Client: I have a 63-residue minibinder against a bacterial DinB-like domain-containing protein.

The target: MESTIFRTLKNSIWSQFGASMDMLENAIEACPEQIWQGEKAFSHQAFHTLFFLDYYLTLKPVGFAPPSNFTYSEFGEEPPVEIFSKVEILDYLLFCKSKFEKLLSELNENLAEIRWINESKTMDYSILEILLYNLRHVQHHVGQLNLMLRQQIDDSPRWVYRYGIDPNFNS

The starting design: RKYEPLSEKSLNMLLSVADKHSAKRLAKHLFDRHGIEYKVVKDKNGNDYYEFEVNGKKYYVEI

Predicted complex (target, then binder):
């Protein structure tokens, strides 16, 4: 049985991590097709956000690659060669949401203490901490995407207070 | 009601998901987003699948 405080922690991460993914989704949906296809800054940053969202949700990160059809790596500094369609990026976000939800349904006090260590060993966090790290990184880029929208179309999506999907682990 | 087609990239992503509970949930969302009709079918052993079509070809996702 999980402690009461750990259950509160899981619900809090579900609510706020999920809210950040909904804000990411809203920003992508709000981006006009002309801007998405144009200078590529918005689309590249959206993919960058999703690539690392996926990476930090991966319990064994050494050898990480995104799903095979999303074929380039954001670990390099080279600009992307391929633009994914807005719909493909939204589908990738659905994949990441499913991955997050599965991880949270399986999360317990033992798993939360497991180490997440990248290949170069420059990152060494508990699974709990990498979840918070990931949330921070997603929200950082959501802020940048929303700024681009305000600059380009004088509007951005509203703030999301909580994940729109109830957790499947409280019963 | 204009649906975007399910791209080959997104289809391959769905087919790559090994965990069937995750695959079931992802498939359902993709079907809803892309307007894909599906049905539940069984194999010889009683395992359930979503059966659906993309570009005239049938695909199966175990659920």
């Amino acid at each position: 049985m999980e402690s009461t405080i750990f259950r509160t922690l899981k619900n809090s991460i579900w609510s706020q991590f999920g809210a950040s993914m909904d804000m990411l989704e809203n920003a992508i949906e709000a981006c006009p097709e002309q801007i998405w296809q144009g200078e590529k800054a918005f689309s590249h940053q959206a993919f960058h956000t999703l690539f690392f969202l996926d990476y930090y949700l991966t319990l064994k990160p050494v050898g990480f690659a995104p799903p095979s059809n999303f074929t380039y790596s954001e670990f390099g500094e080279e600009p992307p060669v391929e633009i994914f369609s807005k719909v493909e990026i939204l589908d990738y976000l659905l994949f990441c949401k499913s991955k997050f939800e599965k991880l949270l349904s399986e999360l317990n006090e033992n798993l939360a203490e497991i180490r997440w260590i990248n290949e170069s060993k420059t990152m060494d966090y508990s699974i709990l901490e990498i979840l918070l790290y990931n949330l921070r990184h997603v929200q950082h880029h959501v802020g940048q995407l929303n700024l681009m929208l305000r600059q380009q179309i004088d509007d951005s999506p509203r703030w999301v207070y909580r994940y729109g999907i109830d957790p499947n682990f409280n019963s | 009601r204009k649906y975007e087609p399910l791209s080959e990239k997104s289809l391959n992503m769905l087919l790559s998901v090994a965990d069937k509970h995750s695959a079931k949930r992802l498939a359902k969302h993709l079907f809803d987003r892309h307007g894909i009709e599906y049905k539940v079918v069984k194999d010889k052993n009683g395992n359930d699948y979503y059966e659906f079509e993309v570009n005239g070809k049938k695909y199966y996702v175990e659920i």

How does it sit?

Consultant: Nothing here has been made or tested, so all structures and binding effects are predictions. The binder lays two helices against a mostly helical surface. From the first, Met13 reaches the target's Pro67, Phe70, Asp91, Tyr92 and Phe95. From the second, Arg33 forms salt bridges with the target's Glu25 and Asp91.

Client: Should I prioritize D19H+L30Q?

Consultant: No, predicted binding falls sharply. In the parent, meaning the best design so far, loop residue Asp19 touches the target's Lys102, and Leu30 in the second helix rests on its Asp91. The variant has no reliable pose, and either edit could be responsible.

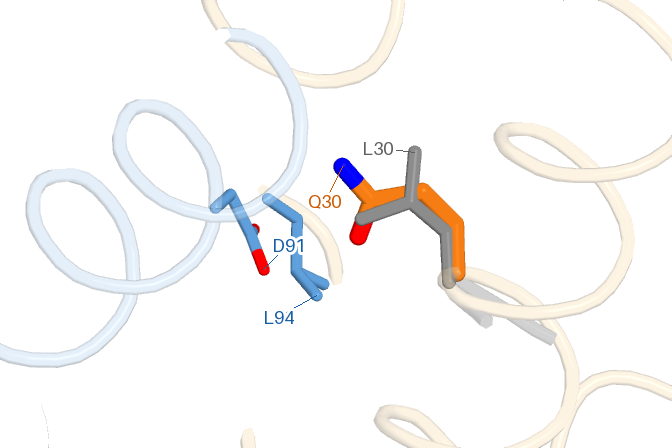
L30Q near Asp91 and Leu94, overlaid on the parent's pose, with the old side chain gray, the new one orange and target residues blue. Only one of the repeated predictions is pictured each time, with dashes for its possible hydrogen bonds; the text goes by what most predictions agree on, which may be fewer bonds.

Client: What do you expect from D19Q?

Consultant: Much weaker predicted binding, with no dependable placement. Glutamine is longer and neutral, so it may forfeit aspartate's attraction to the target's positive Lys102.

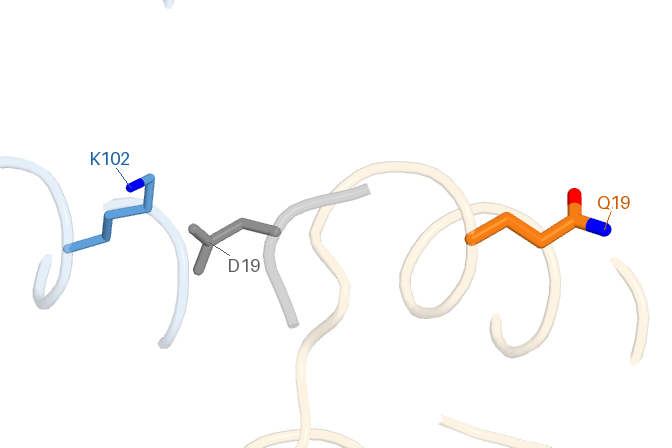
D19Q beside the target's Lys102, overlaid on the parent's pose.

Client: Would S10R+L26Y+R33M be expected to strengthen the grip?

Consultant: No, the modelled grip is far weaker, and the pose becomes uncertain. The parent's Ser10 hydrogen-bonds to the target's Asp91, and Leu26 covers its Leu94 and Phe95. Both replacements are bulkier, while methionine cannot make Arg33's salt bridges. I can't separate these effects.

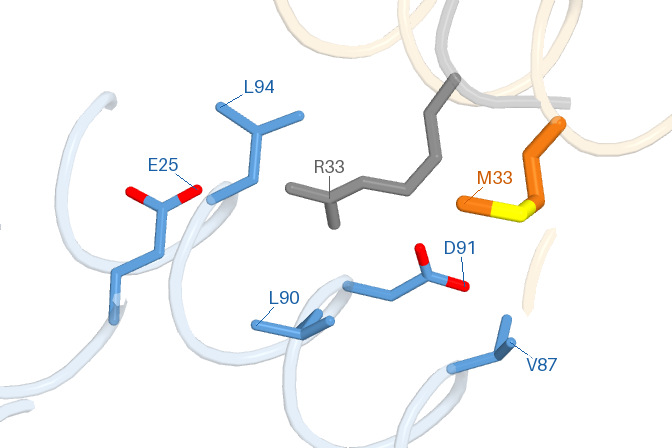
R33M with the target's Glu25, Leu90, Asp91 and Leu94.

Client: Is S7A+M13D predicted to bind more weakly or more strongly?

Consultant: Far more weakly in the prediction, with no convincing pose. Alanine lacks the hydroxyl of loop residue Ser7, which hydrogen-bonds to the target's Glu88. Aspartate would bring a negative charge into Met13's largely hydrophobic pocket, beside the target's Asp91. Either could hurt.

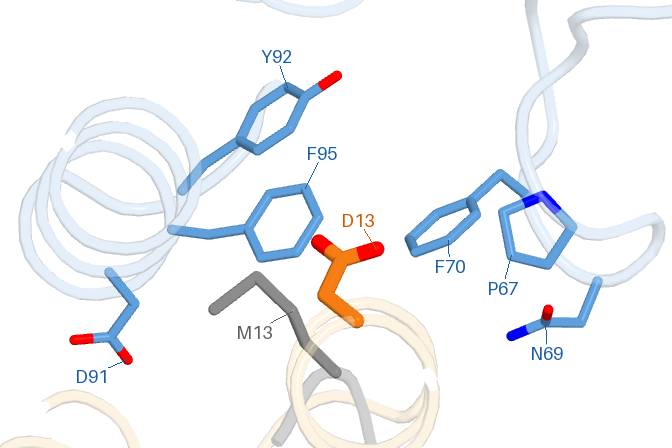
M13D among the target's Pro67, Phe70, Asp91, Tyr92 and Phe95.

Client: Is K9R+L30R worth making?

Consultant: I'd deprioritize it, as computed binding drops steeply. The parent's Lys9, in the first helix, forms a salt bridge with the target's Glu82 and contacts its Asn69, Phe84 and Glu88. Arginine keeps that charge, and at position 30 would add one near the target's Asp91. Yet the binder finds no clear position, so matching charges seems insufficient.

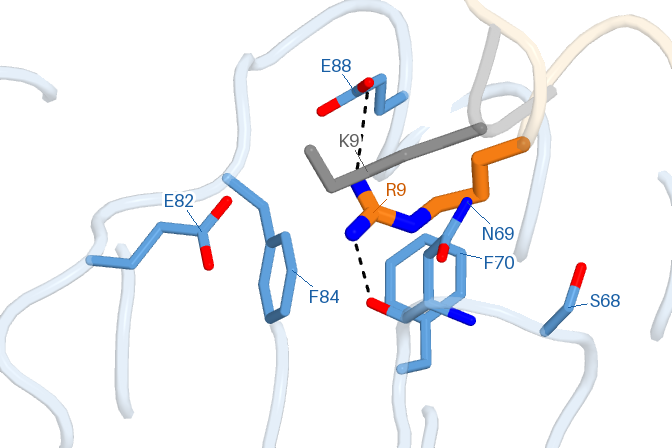
K9R near the target's Asn69, Glu82, Phe84 and Glu88.

Client: How does D19H alone compare with the parent?

Consultant: Binding is expected to be impaired. Histidine still touches the target's Lys102 but, like glutamine, lacks the negative charge, which may explain the loss. The drop is smaller than with D19H+L30Q, suggesting that L30Q does additional harm there.

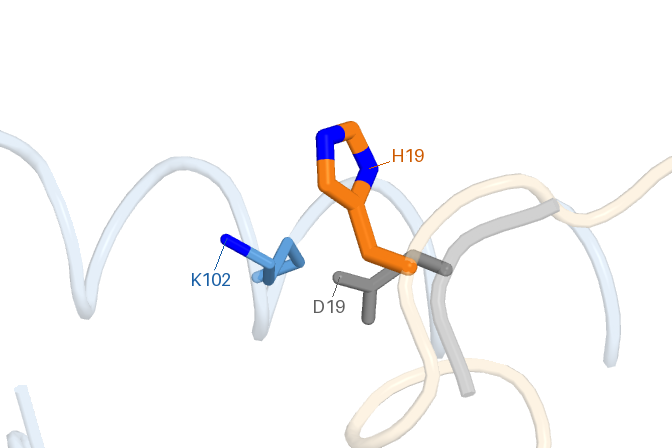
D19H beside the target's Lys102.

Client: Would M13A tighten the modelled hold?

Consultant: No, it is predicted to loosen it greatly, leaving no trustworthy pose. Alanine probably cannot fill the space among the target's Pro67, Phe70, Tyr92 and Phe95. This single edit points to the binder's Met13 as an anchor.

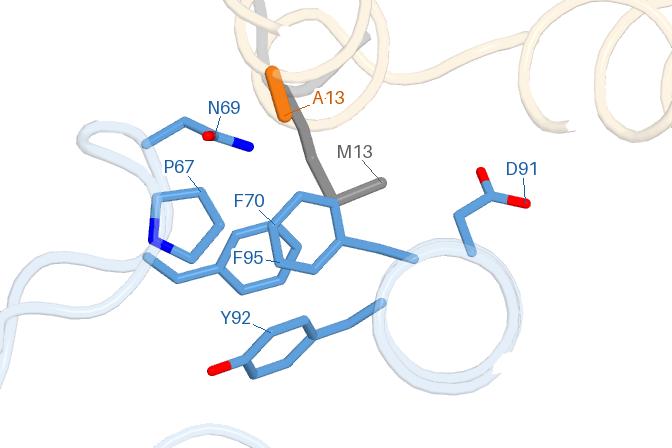
M13A near the target's Pro67, Phe70, Tyr92 and Phe95, overlaid on the parent's pose.

Client: Is D19N+R33E expected to be weaker or stronger?

Consultant: Much weaker in the prediction, and its placement is unresolved. Asparagine removes the charge near the target's Lys102. Glutamate would face the target's acidic Glu25 and Asp91, plausibly turning Arg33's attraction into repulsion.

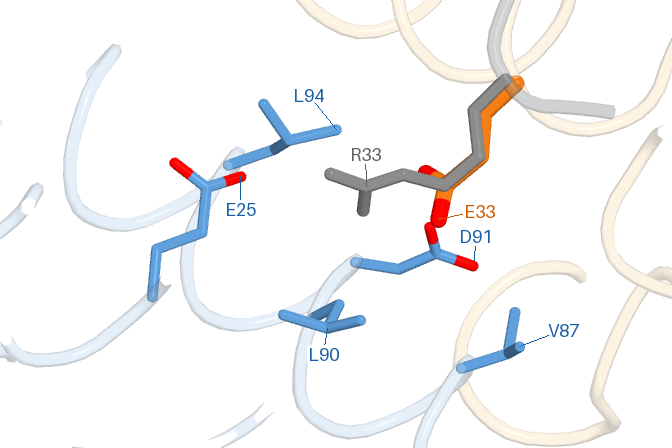
R33E near the target's Glu25 and Asp91, overlaid on the parent's pose.

Client: Should L6K+R33T be a priority?

Consultant: No, expected binding falls a long way, and no pose stands out. Loop residue Leu6 only grazes the target's Asp91. Threonine lacks Arg33's charge and its reach to the target's Leu90 and Leu94, making it my suspect, though the edits come together.

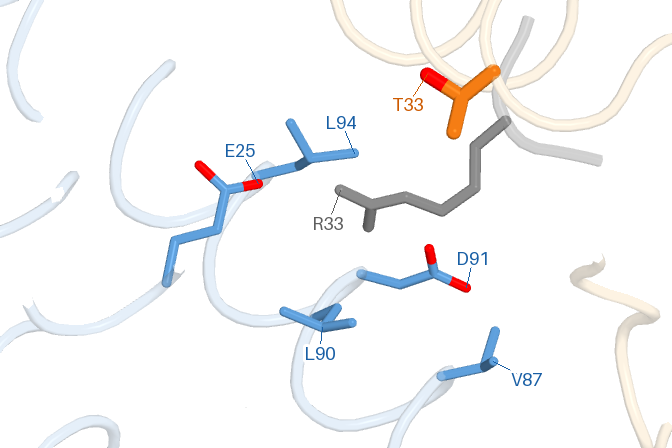
R33T near the target's Glu25, Leu90, Asp91 and Leu94, overlaid on the parent's pose.

Client: What is the outlook for S10Q+M13N+V17Y?

Consultant: Computed binding is severely impaired, without a settled pose. Along the binder's first helix, glutamine lengthens the side chain bonded to the target's Asp91, asparagine makes the anchor short and polar, and tyrosine adds bulk where Val17 meets the target's Phe95. Losing Met13 could suffice, but the others may contribute.

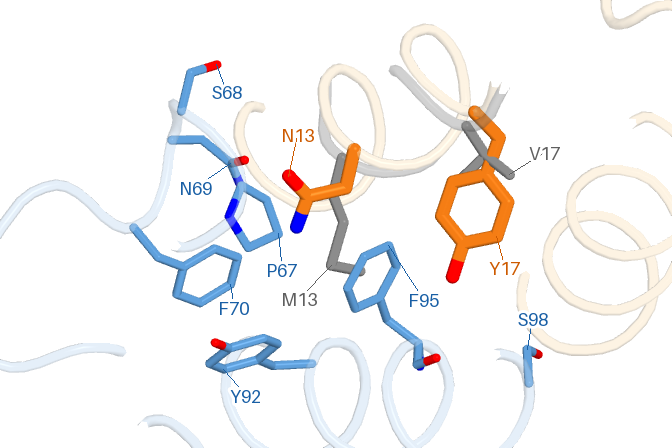
M13N and V17Y near the target's Phe70, Tyr92, Phe95 and Ser98, overlaid on the parent's pose.

Client: Would K9N strengthen the modelled grip?

Consultant: Yes, predicted binding improves, and this becomes the parent. The binder gives up Lys9's salt bridge to the target's Glu82, while Asn9 lies against its Phe70 and hydrogen-bonds to its Glu88. A short amide may suit this spot better than a long, flexible charged chain.

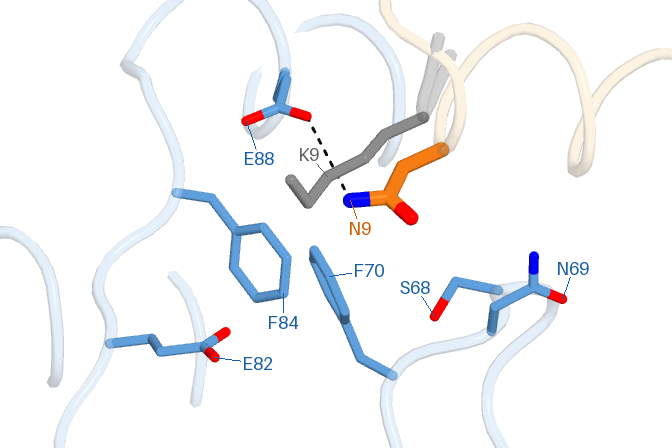
K9N among the target's Asn69, Phe70, Glu82 and Glu88.

Client: Is H21N+R25Y predicted to bind more weakly or more strongly than that?

Consultant: More strongly in the prediction, so both edits carry forward. In the binder's second helix, Arg25's salt bridge to the target's Glu101 gives way to Tyr25, which hydrogen-bonds to that glutamate and packs against it and Ser98. Loop position 21 has no steady target contact before or after. The binder's Leu30 also gains the target's Leu94, though Asp19 approaches the target's similarly charged Glu106. Tyrosine's broad ring may help, but its effect isn't isolated.

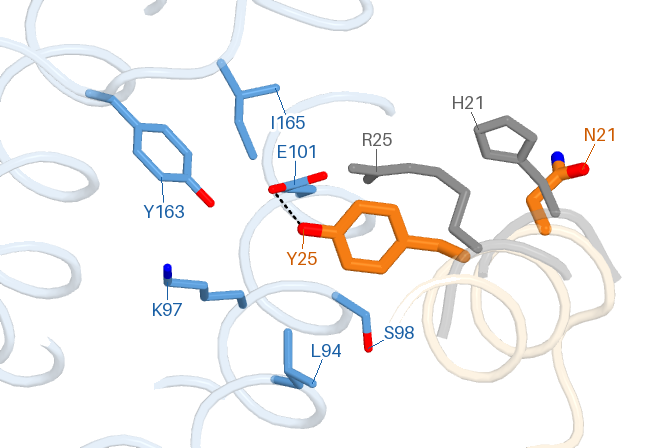
R25Y and H21N with the target's Leu94, Ser98, Glu101 and Ile165.

Client: Should I prioritize N9L+N12Q+H34W?

Consultant: No, modelled binding falls heavily, and the pose is in doubt. Leucine cannot make Asn9's hydrogen bond to the target's Glu88. The binder's Asn12 only brushes the target's Ser68 and Asn69. Tryptophan might crowd the place where His34, in the second helix, touches the target's Val87 and hydrogen-bonds to its Asp91. No single edit can be blamed.

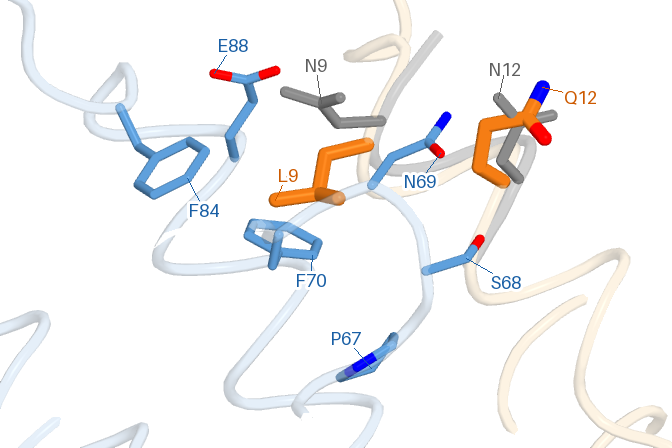
N9L and N12Q near the target's Ser68, Asn69, Phe70 and Glu88, overlaid on the parent's pose.

Client: What do you expect from M13V+H34R?

Consultant: Far poorer predicted binding, with no credible docking. Valine is hydrophobic but short and branched, so it may underfill Met13's pocket. Arginine could pair with the target's Asp91, but is much longer than the parent's His34.

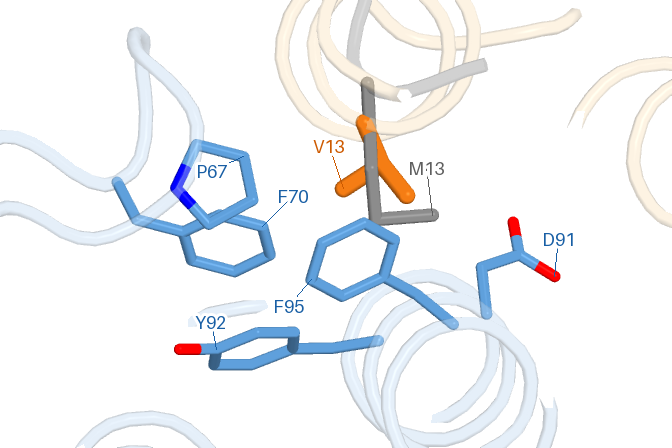
M13V among the target's Pro67, Phe70, Tyr92 and Phe95.

Client: Would S22T+F31K+Y38R be expected to improve the hold?

Consultant: Yes, it is predicted to strengthen binding and becomes the parent. In the second helix, Ser22 skims the target's Ser98 and Lys102, whereas Thr22 skims Ser98 and Glu101. Binder positions 31 and 38 have no steady target contact either way.

The pose shifts. The binder's Glu4 and Ser10 gain hydrogen bonds to the target's Ser85 and Asn69 respectively, though Glu4 nears the target's acidic Glu88. The binder's Ser7 leaves Glu88, and Asn9 leaves Phe70. The edited residues' own contacts don't explain the gain.

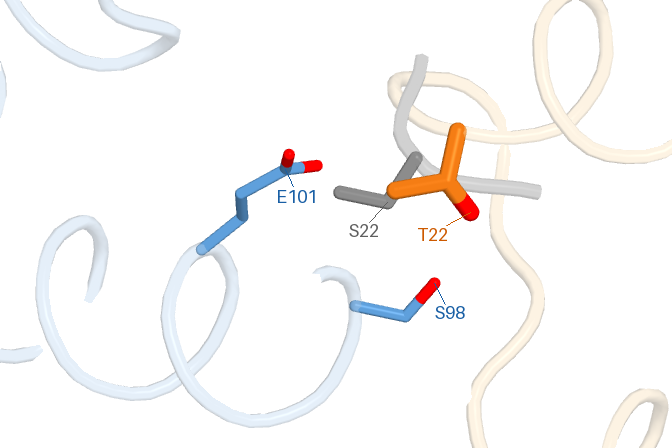
S22T near the target's Ser98 and Glu101, with the old binder overlaid on the new pose.

Client: Is E4R+L26I predicted to be weaker or stronger?

Consultant: Weaker, as modelled. At loop position 4, arginine removes the like-charge pairing with the target's Glu88 and still touches its Val87, but loses the hydrogen bond to its Ser85. The binder's Ile26 meets the target's Leu94 more fully than Leu26 does, and Thr22 settles against its Ser98. However, the binder's Asp19 loses the salt bridge it makes to the target's Lys102 in the parent. The lost polar contacts may outweigh the added packing.

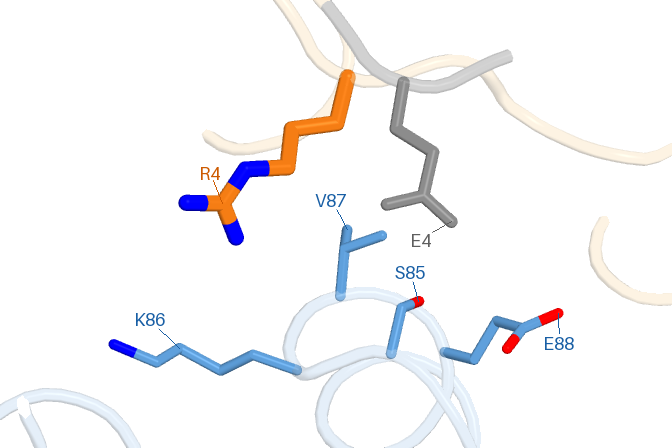
E4R near the target's Ser85, Val87 and Glu88.

Client: Which design is best overall?

Consultant: The one carrying K9N+H21N+S22T+R25Y+F31K+Y38R. It has a confident modelled interface and is predicted to bind far better than the start.

Its sequence: RKYEPLSENSLNMLLSVADKNTAKYLAKHLKDRHGIERKVVKDKNGNDYYEFEVNGKKYYVEI

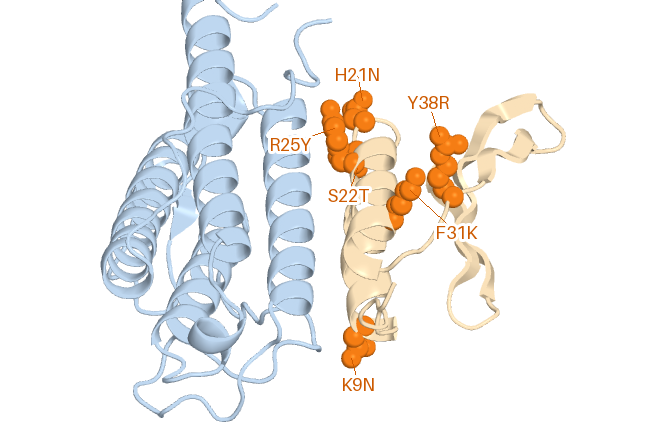
The final complex, with the target pale blue, the binder pale orange and side chains that differ from the start as orange spheres.

Client: So what does this target want from a binder?

Consultant: The predictions favor a long hydrophobic side chain, Met13, among the target's Pro67, Phe70, Tyr92 and Phe95, with the binder's Leu14 and Val17 also covering Phe95. Around that core they favor Asp19 against the target's Lys102, Arg33 against its Glu25 and Glu29, and hydrogen bonds from His29 and His34 to its Asp91. Support for Arg33 and His34 comes only from combined edits.

At the edges, they favor a short amide at binder position 9, by the target's Asn69. The best design also has Glu4 bonding to the target's Ser85, Ser10 to its Asn69, Asn21 touching its Asn168 and Tyr25 against its Ile165, though none is shown to help alone.

They argue against shortening Met13 or neutralizing Asp19 and, less directly, against removing Arg33's charge or making Leu30 polar.